# Nanobody variants against a PilZ domain protein

The surface this nanobody covers is built mostly from beta strands. It includes a strand with exposed backbone and glutamate side chains, a neighbouring patch of hydrophobic residues, and the loops along their border. It belongs to the target, a PilZ domain-containing protein from Gammaproteobacteria.

Target sequence: MNEQRKHPRTELALEVKISHQAMASVVLLTRDISESGVFVVTDGTVLPSVGSVVEGQVQGEMEDPPLVRMEVVRVEPDGVGLRFLTDD

Starting nanobody: EVQLVESGGGVVQPGGSLRLSCAASGFIIGSYPSYWYRQAAGIERELIAAILSSDRIHYVDSVKGRFTISRDNSENTMYLQMNSLRAEDTGLYYCATLDVRSLLDNKLYWGQGTLVTVSS

In silico complex, binder last:
Amino acid sequence: MNEQRKHPRTELALEVKISHQAMASVVLLTRDISESGVFVVTDGTVLPSVGSVVEGQVQGEMEDPPLVRMEVVRVEPDGVGLRFLTDD
Amino acid sequence: EVQLVESGGGVVQPGGSLRLSCAASGFIIGSYPSYWYRQAAGIERELIAAILSSDRIHYVDSVKGRFTISRDNSENTMYLQMNSLRAEDTGLYYCATLDVRSLLDNKLYWGQGTLVTVSS
């Protein structure tokens, strides 16, 4: 009754490379993550508008981590909400 | 077999200092992003500091300039140096390490916590 979320969010700082053919790739820091999506801090970086599909890639010790397709679903002054896309 | 053990908590007066340790076993702490969280009574656990596998460091605004996160890979231990402690810093402090293979496949490992009490 008190919980309205489908997917709980965890505050988490990860560096994620965001790619889209209309922009140079940028590395942004997550604020939080859930099973369905991620919020990234943009701090002045402009991402494509709501509805656009971008690719995300965790930055770390793996040399070629998997690309994750995401849709921009929410834009806030400090960041952007991205929803993970599945093949279905 | 993956374990994180925090230590170093205690009772301290406002303005005091404590150093927390997070000893890791079952993995190499420097190979993964690692974090300090805190939880005050009655509120949700909050992220306060991160040291990423790239060695880049991030802090939330409320601790920036007062807390320092660090890592010693030879001891497989992460630290949090806490200076200028305030009453609102009171809480249970947890270390955590993220085993991430992609944005879709994340697993946090948690310690059991160490208590910090700031009171006069």

Nothing here rests on measurement: every structure and every effect on binding is a computed prediction. Residues are numbered sequentially along each chain, without an antibody numbering scheme.

In the starting model, the binder's framework residues Tyr35, Tyr37 and Leu47 hydrogen-bond to the target strand at Glu11 and Ala13. The binder's CDR2 loop meets target Glu15 and Leu29, while its CDR3 loop covers the hydrophobic patch around target Val16, Val58, Val68, Met70 and Phe84. Each design is built from, and compared with, the incumbent, meaning the best design so far.

## L103F

Does L103F leave the predicted affinity intact? It actually increases it. In CDR3, binder Leu103 rests against target Val16, Gly56, Val58, Val68, Met70 and Phe84. Phenylalanine keeps these partners and also reaches target Val38 and Gln57, while binder His58 picks up target Ala13. The larger nonpolar side chain plausibly covers more of the patch in this setting. This design becomes the incumbent.

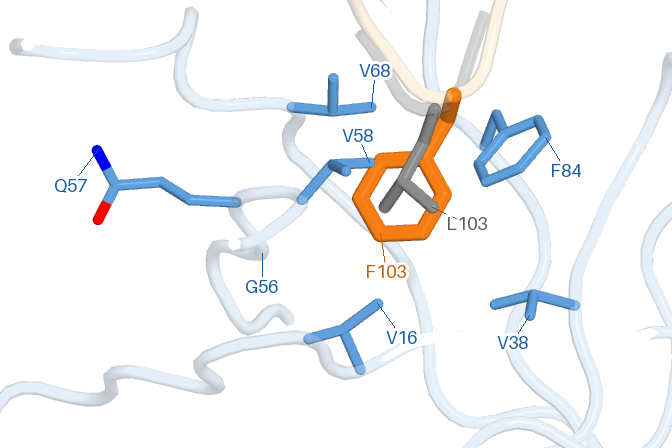
L103F, with the old side chain in gray, the new one in orange, and target residues including Val16, Val38, Val58 and Phe84 in blue. The close-ups each come from a single predicted structure, whose polar contacts are dashed; the description keeps to bonds found in a majority of the models.

## S31K+K107Y

Should S31K+K107Y be considered a gain-of-binding variant? No, it is predicted to lose a great deal of binding. Binder Ser31 in CDR1 only grazes target Glu61, and binder Lys107 in CDR3 only grazes target Gln4 and His7. Neither new side chain finds a lasting partner.

Binder Phe103 also shifts, giving up target Val38, Gly56 and Gln57 and gaining Ile33. An indirect disturbance of the loops is possible, but this pair cannot show which replacement is responsible. Both are dropped.

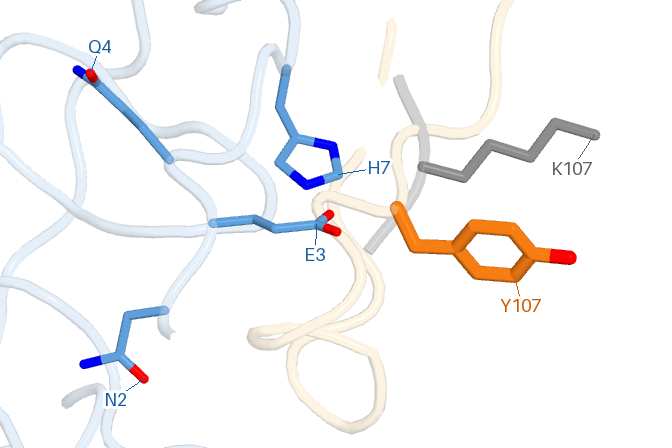
K107Y beside target Asn2, Glu3, Gln4 and His7.

## S31Y

A quick check on S31Y: gain, loss, or wash? A large predicted loss. With tyrosine in place of binder Ser31, the nanobody can no longer be placed reliably on the target. The serine's faint contact with target Glu61 does not explain so large an effect. Both designs with a bigger residue here fare badly, which suggests that CDR1 needs a small one at this spot. Ser31 stays.

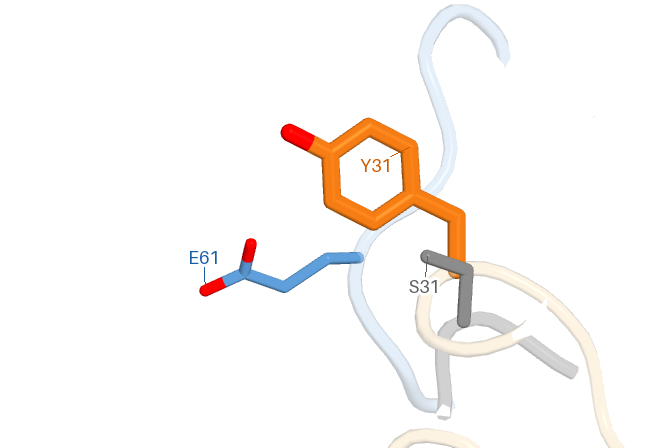
S31Y shown with target Glu61.

## D55G+N106Y

Is predicted affinity unchanged by D55G+N106Y? No, it rises. Binder position 55 in CDR2 makes no persistent contact as either aspartate or glycine. In CDR3, binder Asn106 merely brushes target His7, whereas Tyr106 hydrogen-bonds to target Thr10 and lies against Leu12.

CDR2 gains contacts too: binder Leu52 reaches target Ala13 and Leu29, and binder Ser53 bonds to the backbone of target Gln59. The tyrosine offers the more visible explanation, but glycine may help CDR2 settle, so the credit belongs to the pair. Both replacements join Phe103 in the new incumbent.

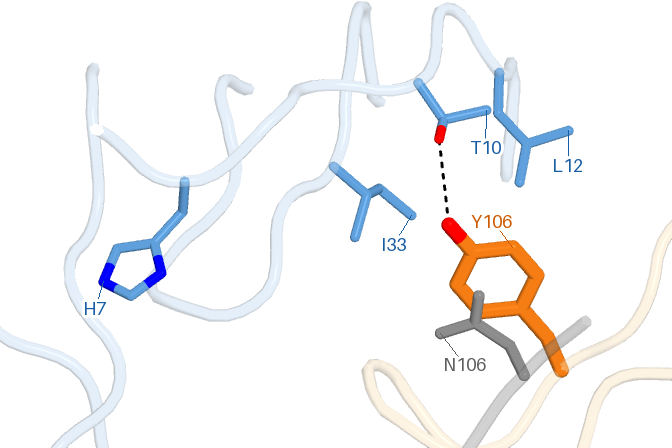
N106Y with target His7, Thr10, Leu12 and Ile33.

## Y106T

Does Y106T count as a gain-of-binding variant? No, it loses predicted binding. Binder Tyr106 touches target Thr10 and Leu12, but threonine holds on to nothing. It also carries a hydroxyl, yet its short, branched side chain probably cannot span the distance. This single replacement shows that position 106 matters in its own right, and the incumbent keeps tyrosine.

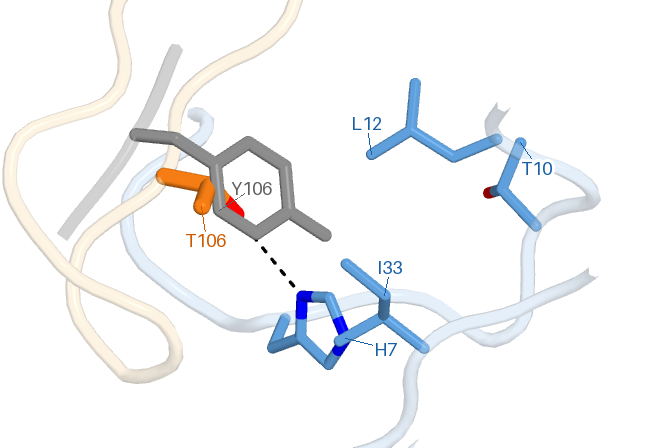
Y106T with target His7, Thr10, Leu12 and Ile33.

## H58L

Is H58L a gain, a loss, or a wash? A wash, by prediction. Binder His58 in CDR2 leans on target Leu29, and leucine does the same. This contact seems to need only a side chain of moderate bulk, with no special role for the imidazole. A few contacts lapse elsewhere, including the bond from binder Ser53 to target Gln59, at no evident net cost. The incumbent retains His58.

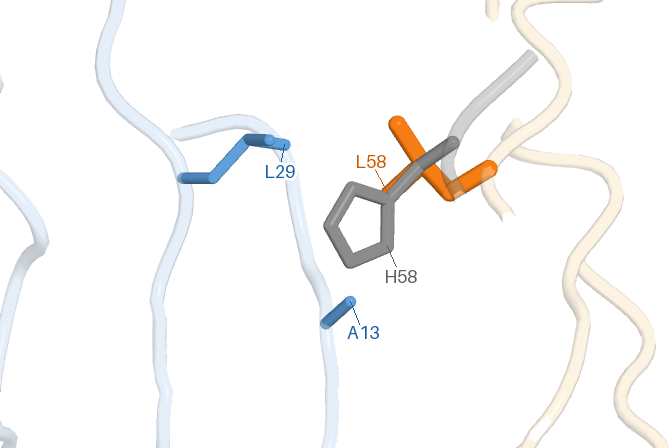
H58L near target Ala13 and Leu29.

## L52Y

Does L52Y leave the binder's affinity intact? No, predicted affinity drops. Binder Leu52 in CDR2 sits against target Ala13, Glu15 and Leu29. Tyrosine preserves that packing and adds a hydrogen bond to the Ala13 backbone.

Its neighbours lose out, however: binder Ser53 lets go of target Gln59, and binder Ser54 of target Glu15. The bulkier ring may push the loop out of position, so that a new bond comes with a poorer overall fit. Leu52 stays.

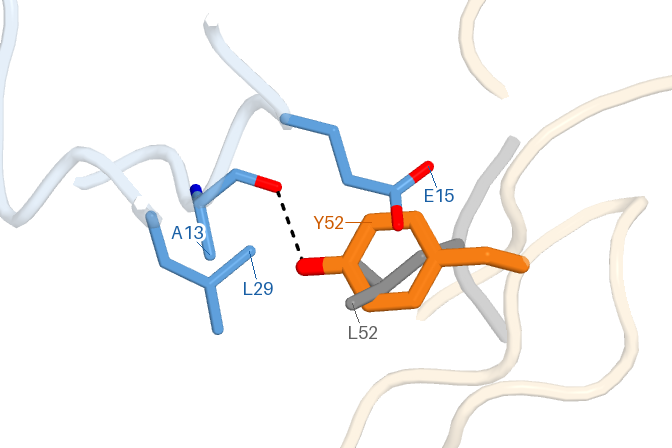
L52Y among target Ala13, Glu15 and Leu29.

## F103Y+L108M

Should F103Y+L108M be classed as gaining binding? No, the predicted loss is severe. In the incumbent's CDR3, Phe103 occupies the hydrophobic patch and Leu108 touches target Leu12. The variant yields no dependable model of the complex, so its contacts cannot be read. Burying a tyrosine hydroxyl among nonpolar side chains could be costly, though the methionine may contribute as well. Neither replacement is kept.

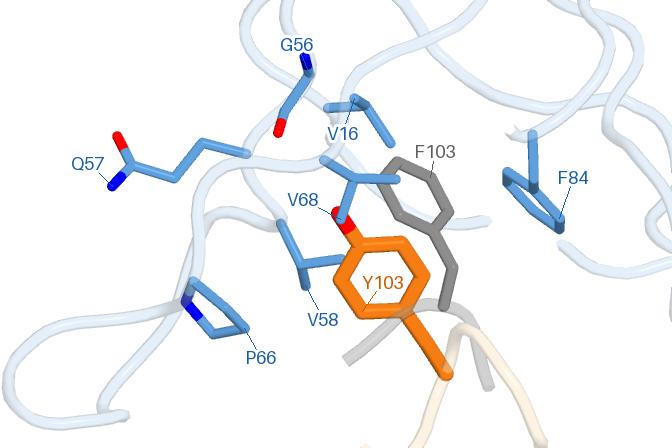
F103Y shown with target residues including Val16, Val58, Pro66, Val68 and Phe84.

## S54K

A quick check on S54K: gain, loss, or wash? The computed result is a wash. Binder Ser54 hydrogen-bonds to target Glu15 through both side chain and backbone, while lysine only skims target Gly60 and Glu61. Meanwhile binder Arg56 settles against target Glu15 and Leu29, which may compensate. The serine's bonds therefore look dispensable here, and the added positive charge forms no salt bridge despite the nearby glutamates. The incumbent stands.

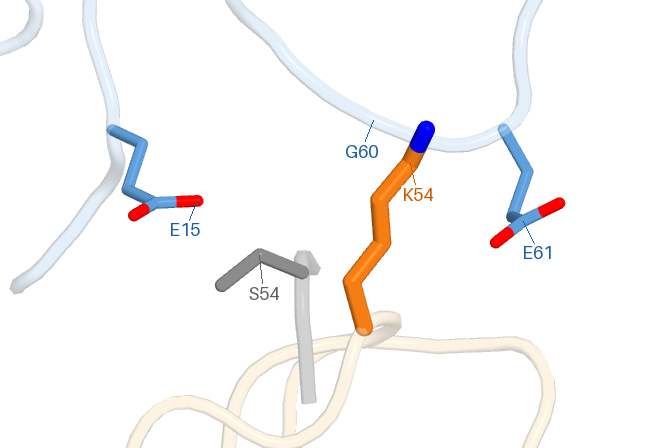
S54K with target Glu15, Gly60 and Glu61.

## S53I+F103Y

Does affinity hold with S53I+F103Y? No, it is predicted to fall sharply. Binder Ile53 exchanges the serine's bond to the target Gln59 backbone for contact with Gly60 and Glu61. Binder Tyr103 remains on the hydrophobic patch and gains target Ile33, but loses Val38, Gly56 and Met70.

Both designs containing Tyr103 do very poorly, which points to a hydroxyl being unwelcome in this patch. Neither tests it alone, so that remains an inference. The pair is discarded.

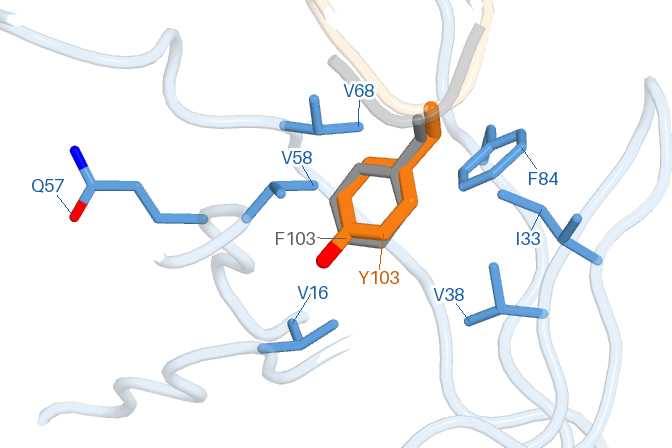
F103Y with target residues including Val16, Ile33, Val38, Val58 and Phe84.

## S53Y

Is S53Y a gain-of-binding variant? No, its predicted effect is neutral. Binder Ser53 bonds to the backbone of target Gln59. Tyrosine instead lies along target Gln59, Gly60 and Glu61, bonds to the Gly60 backbone, and uses its own backbone to bond to target Glu15. There is evidently room for a ring, but the extra contacts with this target loop bring no clear benefit. The incumbent keeps Ser53.

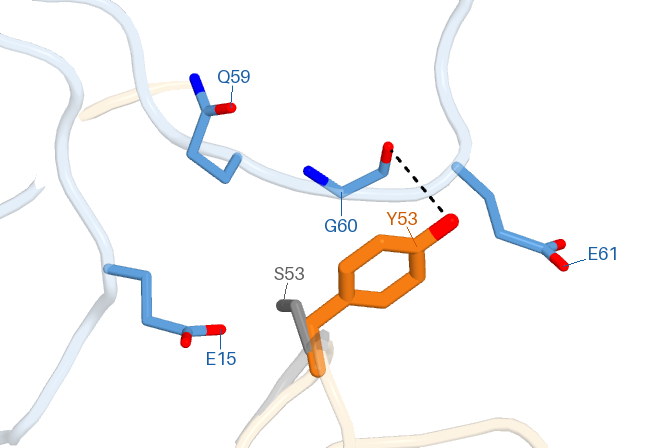
S53Y beside target Glu15, Gln59, Gly60 and Glu61.

## F103L

What about F103L: gain, loss, or wash? A predicted gain. Back at binder position 103, leucine shares target Val16, Val58, Met70 and Phe84 with phenylalanine, gives up Val38, Gly56 and Val68, and adds Ile33. Binder Leu104 now covers target Val68, and binder Arg101 reaches target Met62, although binder Tyr106 leaves target Leu12.

This reverses the earlier L103F replacement, but in a binder that now carries Gly55 and Tyr106. The preferred size at 103 may depend on how the rest of the binder sits, though the contacts do not settle why. This design becomes the incumbent.

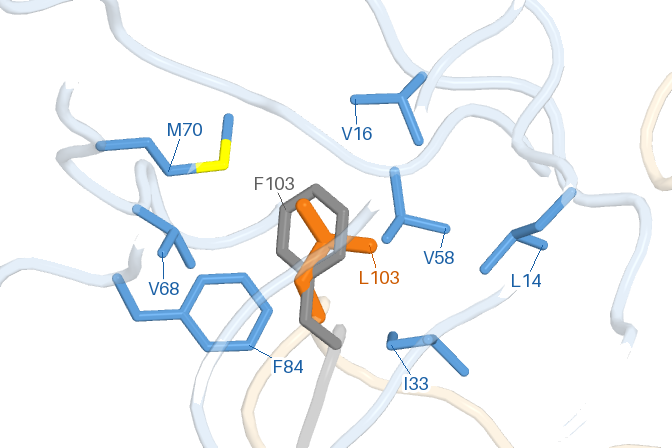
F103L among target residues including Val16, Ile33, Val58, Met70 and Phe84.

## S53Q+L103A

Does S53Q+L103A preserve affinity? No, modelled affinity drops steeply. Binder Gln53 bonds to the target backbone at Glu61 instead of Gln59. Binder Ala103 touches only target Phe84, losing the leucine's contacts with Val16, Ile33, Val58 and Met70. An underfilled hydrophobic patch is the likeliest cause, especially as position 53 tolerates tyrosine, but the two replacements are not separated. Neither is carried forward.

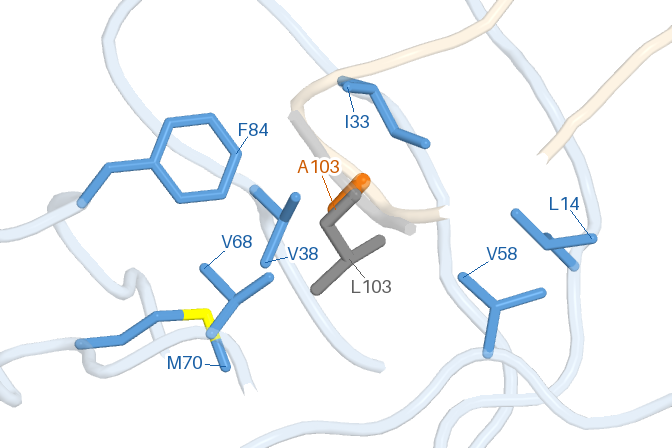
L103A with target residues including Ile33, Val58, Met70 and Phe84.

## P33N

Should P33N be considered a gain-of-binding variant? No, predicted binding is about the same. In the incumbent, Pro33 of CDR1 has no stable contact with the target, and asparagine comes only fleetingly near target Ala13 and Leu14. Some CDR2 contacts slip, but the position itself appears to contribute little with either side chain. Pro33 remains.

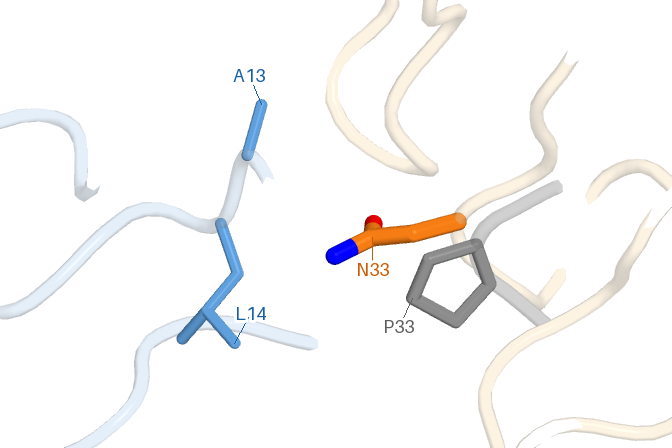
P33N near target Ala13 and Leu14.

## S54D+R101Y

Gain, loss, or wash for S54D+R101Y? A predicted loss. Where binder Ser54 hydrogen-bonds to target Glu15, aspartate puts a negative charge next to that glutamate. In CDR3, binder Tyr101 keeps the arginine's contact with target Met62 and adds Pro66.

Since S54K gives up the same hydrogen bonds without apparent harm, charge repulsion is a better explanation than the missing bonds. A cost from Tyr101 cannot be excluded. The incumbent is unchanged.

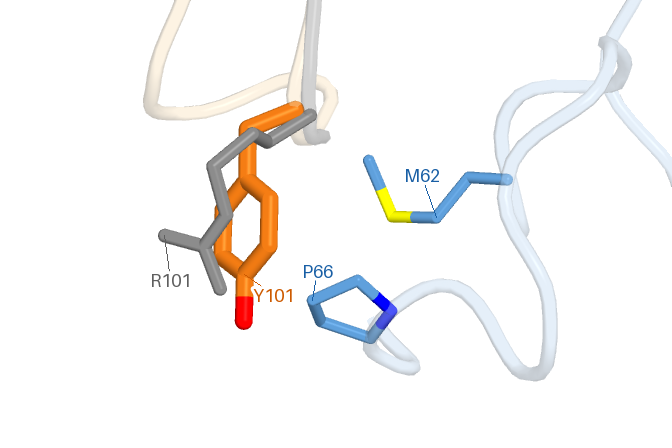
R101Y beside target Met62 and Pro66.

## Y106M

Does Y106M leave the binder's affinity intact? Yes, predicted affinity is essentially intact. In this incumbent, binder Tyr106 rests against target Ile33, and methionine takes over that contact. Together with the loss on changing to threonine, this suggests that reach and nonpolar surface matter more here than a hydroxyl or an aromatic ring. Methionine offers no advantage, so Tyr106 stays.

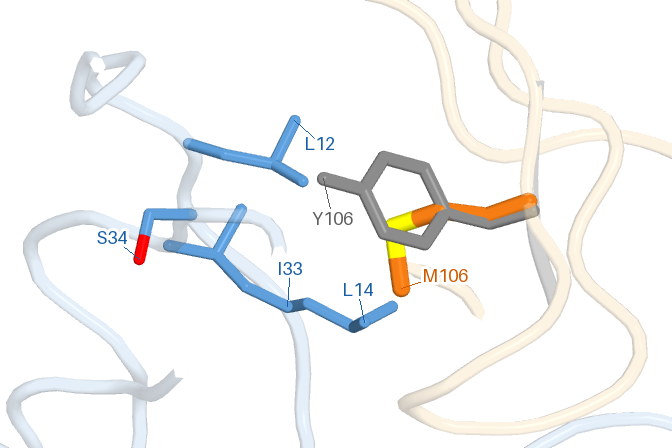
Y106M with target Leu12, Leu14, Ile33 and Ser34.

## The resulting design: D55G+N106Y

The best design overall is the incumbent produced by F103L. Because position 103 has returned to leucine, it differs from the start only by D55G+N106Y. It is predicted to bind far better than the start, and its interface is modelled with confidence.

Final sequence: EVQLVESGGGVVQPGGSLRLSCAASGFIIGSYPSYWYRQAAGIERELIAAILSSGRIHYVDSVKGRFTISRDNSENTMYLQMNSLRAEDTGLYYCATLDVRSLLDYKLYWGQGTLVTVSS

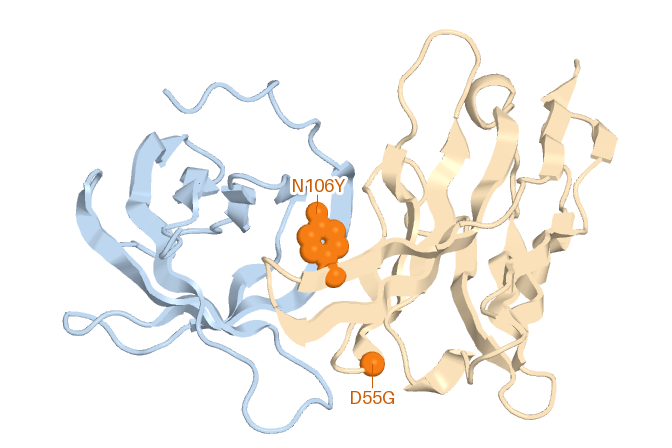
The whole final complex, with the target in pale blue, the binder in pale orange, and the side chains that differ from the start as orange spheres.

## What this target wants from a binder

The predictions favor a hydrophobic CDR3 over the patch formed by target Val16, Ile33, Val58, Met70 and Phe84. At its centre, binder position 103 suits leucine or phenylalanine, with leucine preferred alongside Gly55 and Tyr106. Binder Leu98, Val100, Leu104 and Leu108 extend the nonpolar contact, and position 106 does best with a long side chain such as tyrosine or methionine.

Along the target strand from Glu11 to Glu15, the models retain hydrogen bonds from binder Tyr35, Tyr37 and Leu47, although no replacement tests them. In CDR2 they favor leucine over tyrosine at 52, while tolerating tyrosine at 53, lysine at 54 and leucine at 58.

The predictions argue against a bulky residue at binder position 31 and a short one at 106. With less certainty, because the evidence comes from paired replacements, they also disfavor alanine or tyrosine at 103 and a negative charge at 54, next to target Glu15.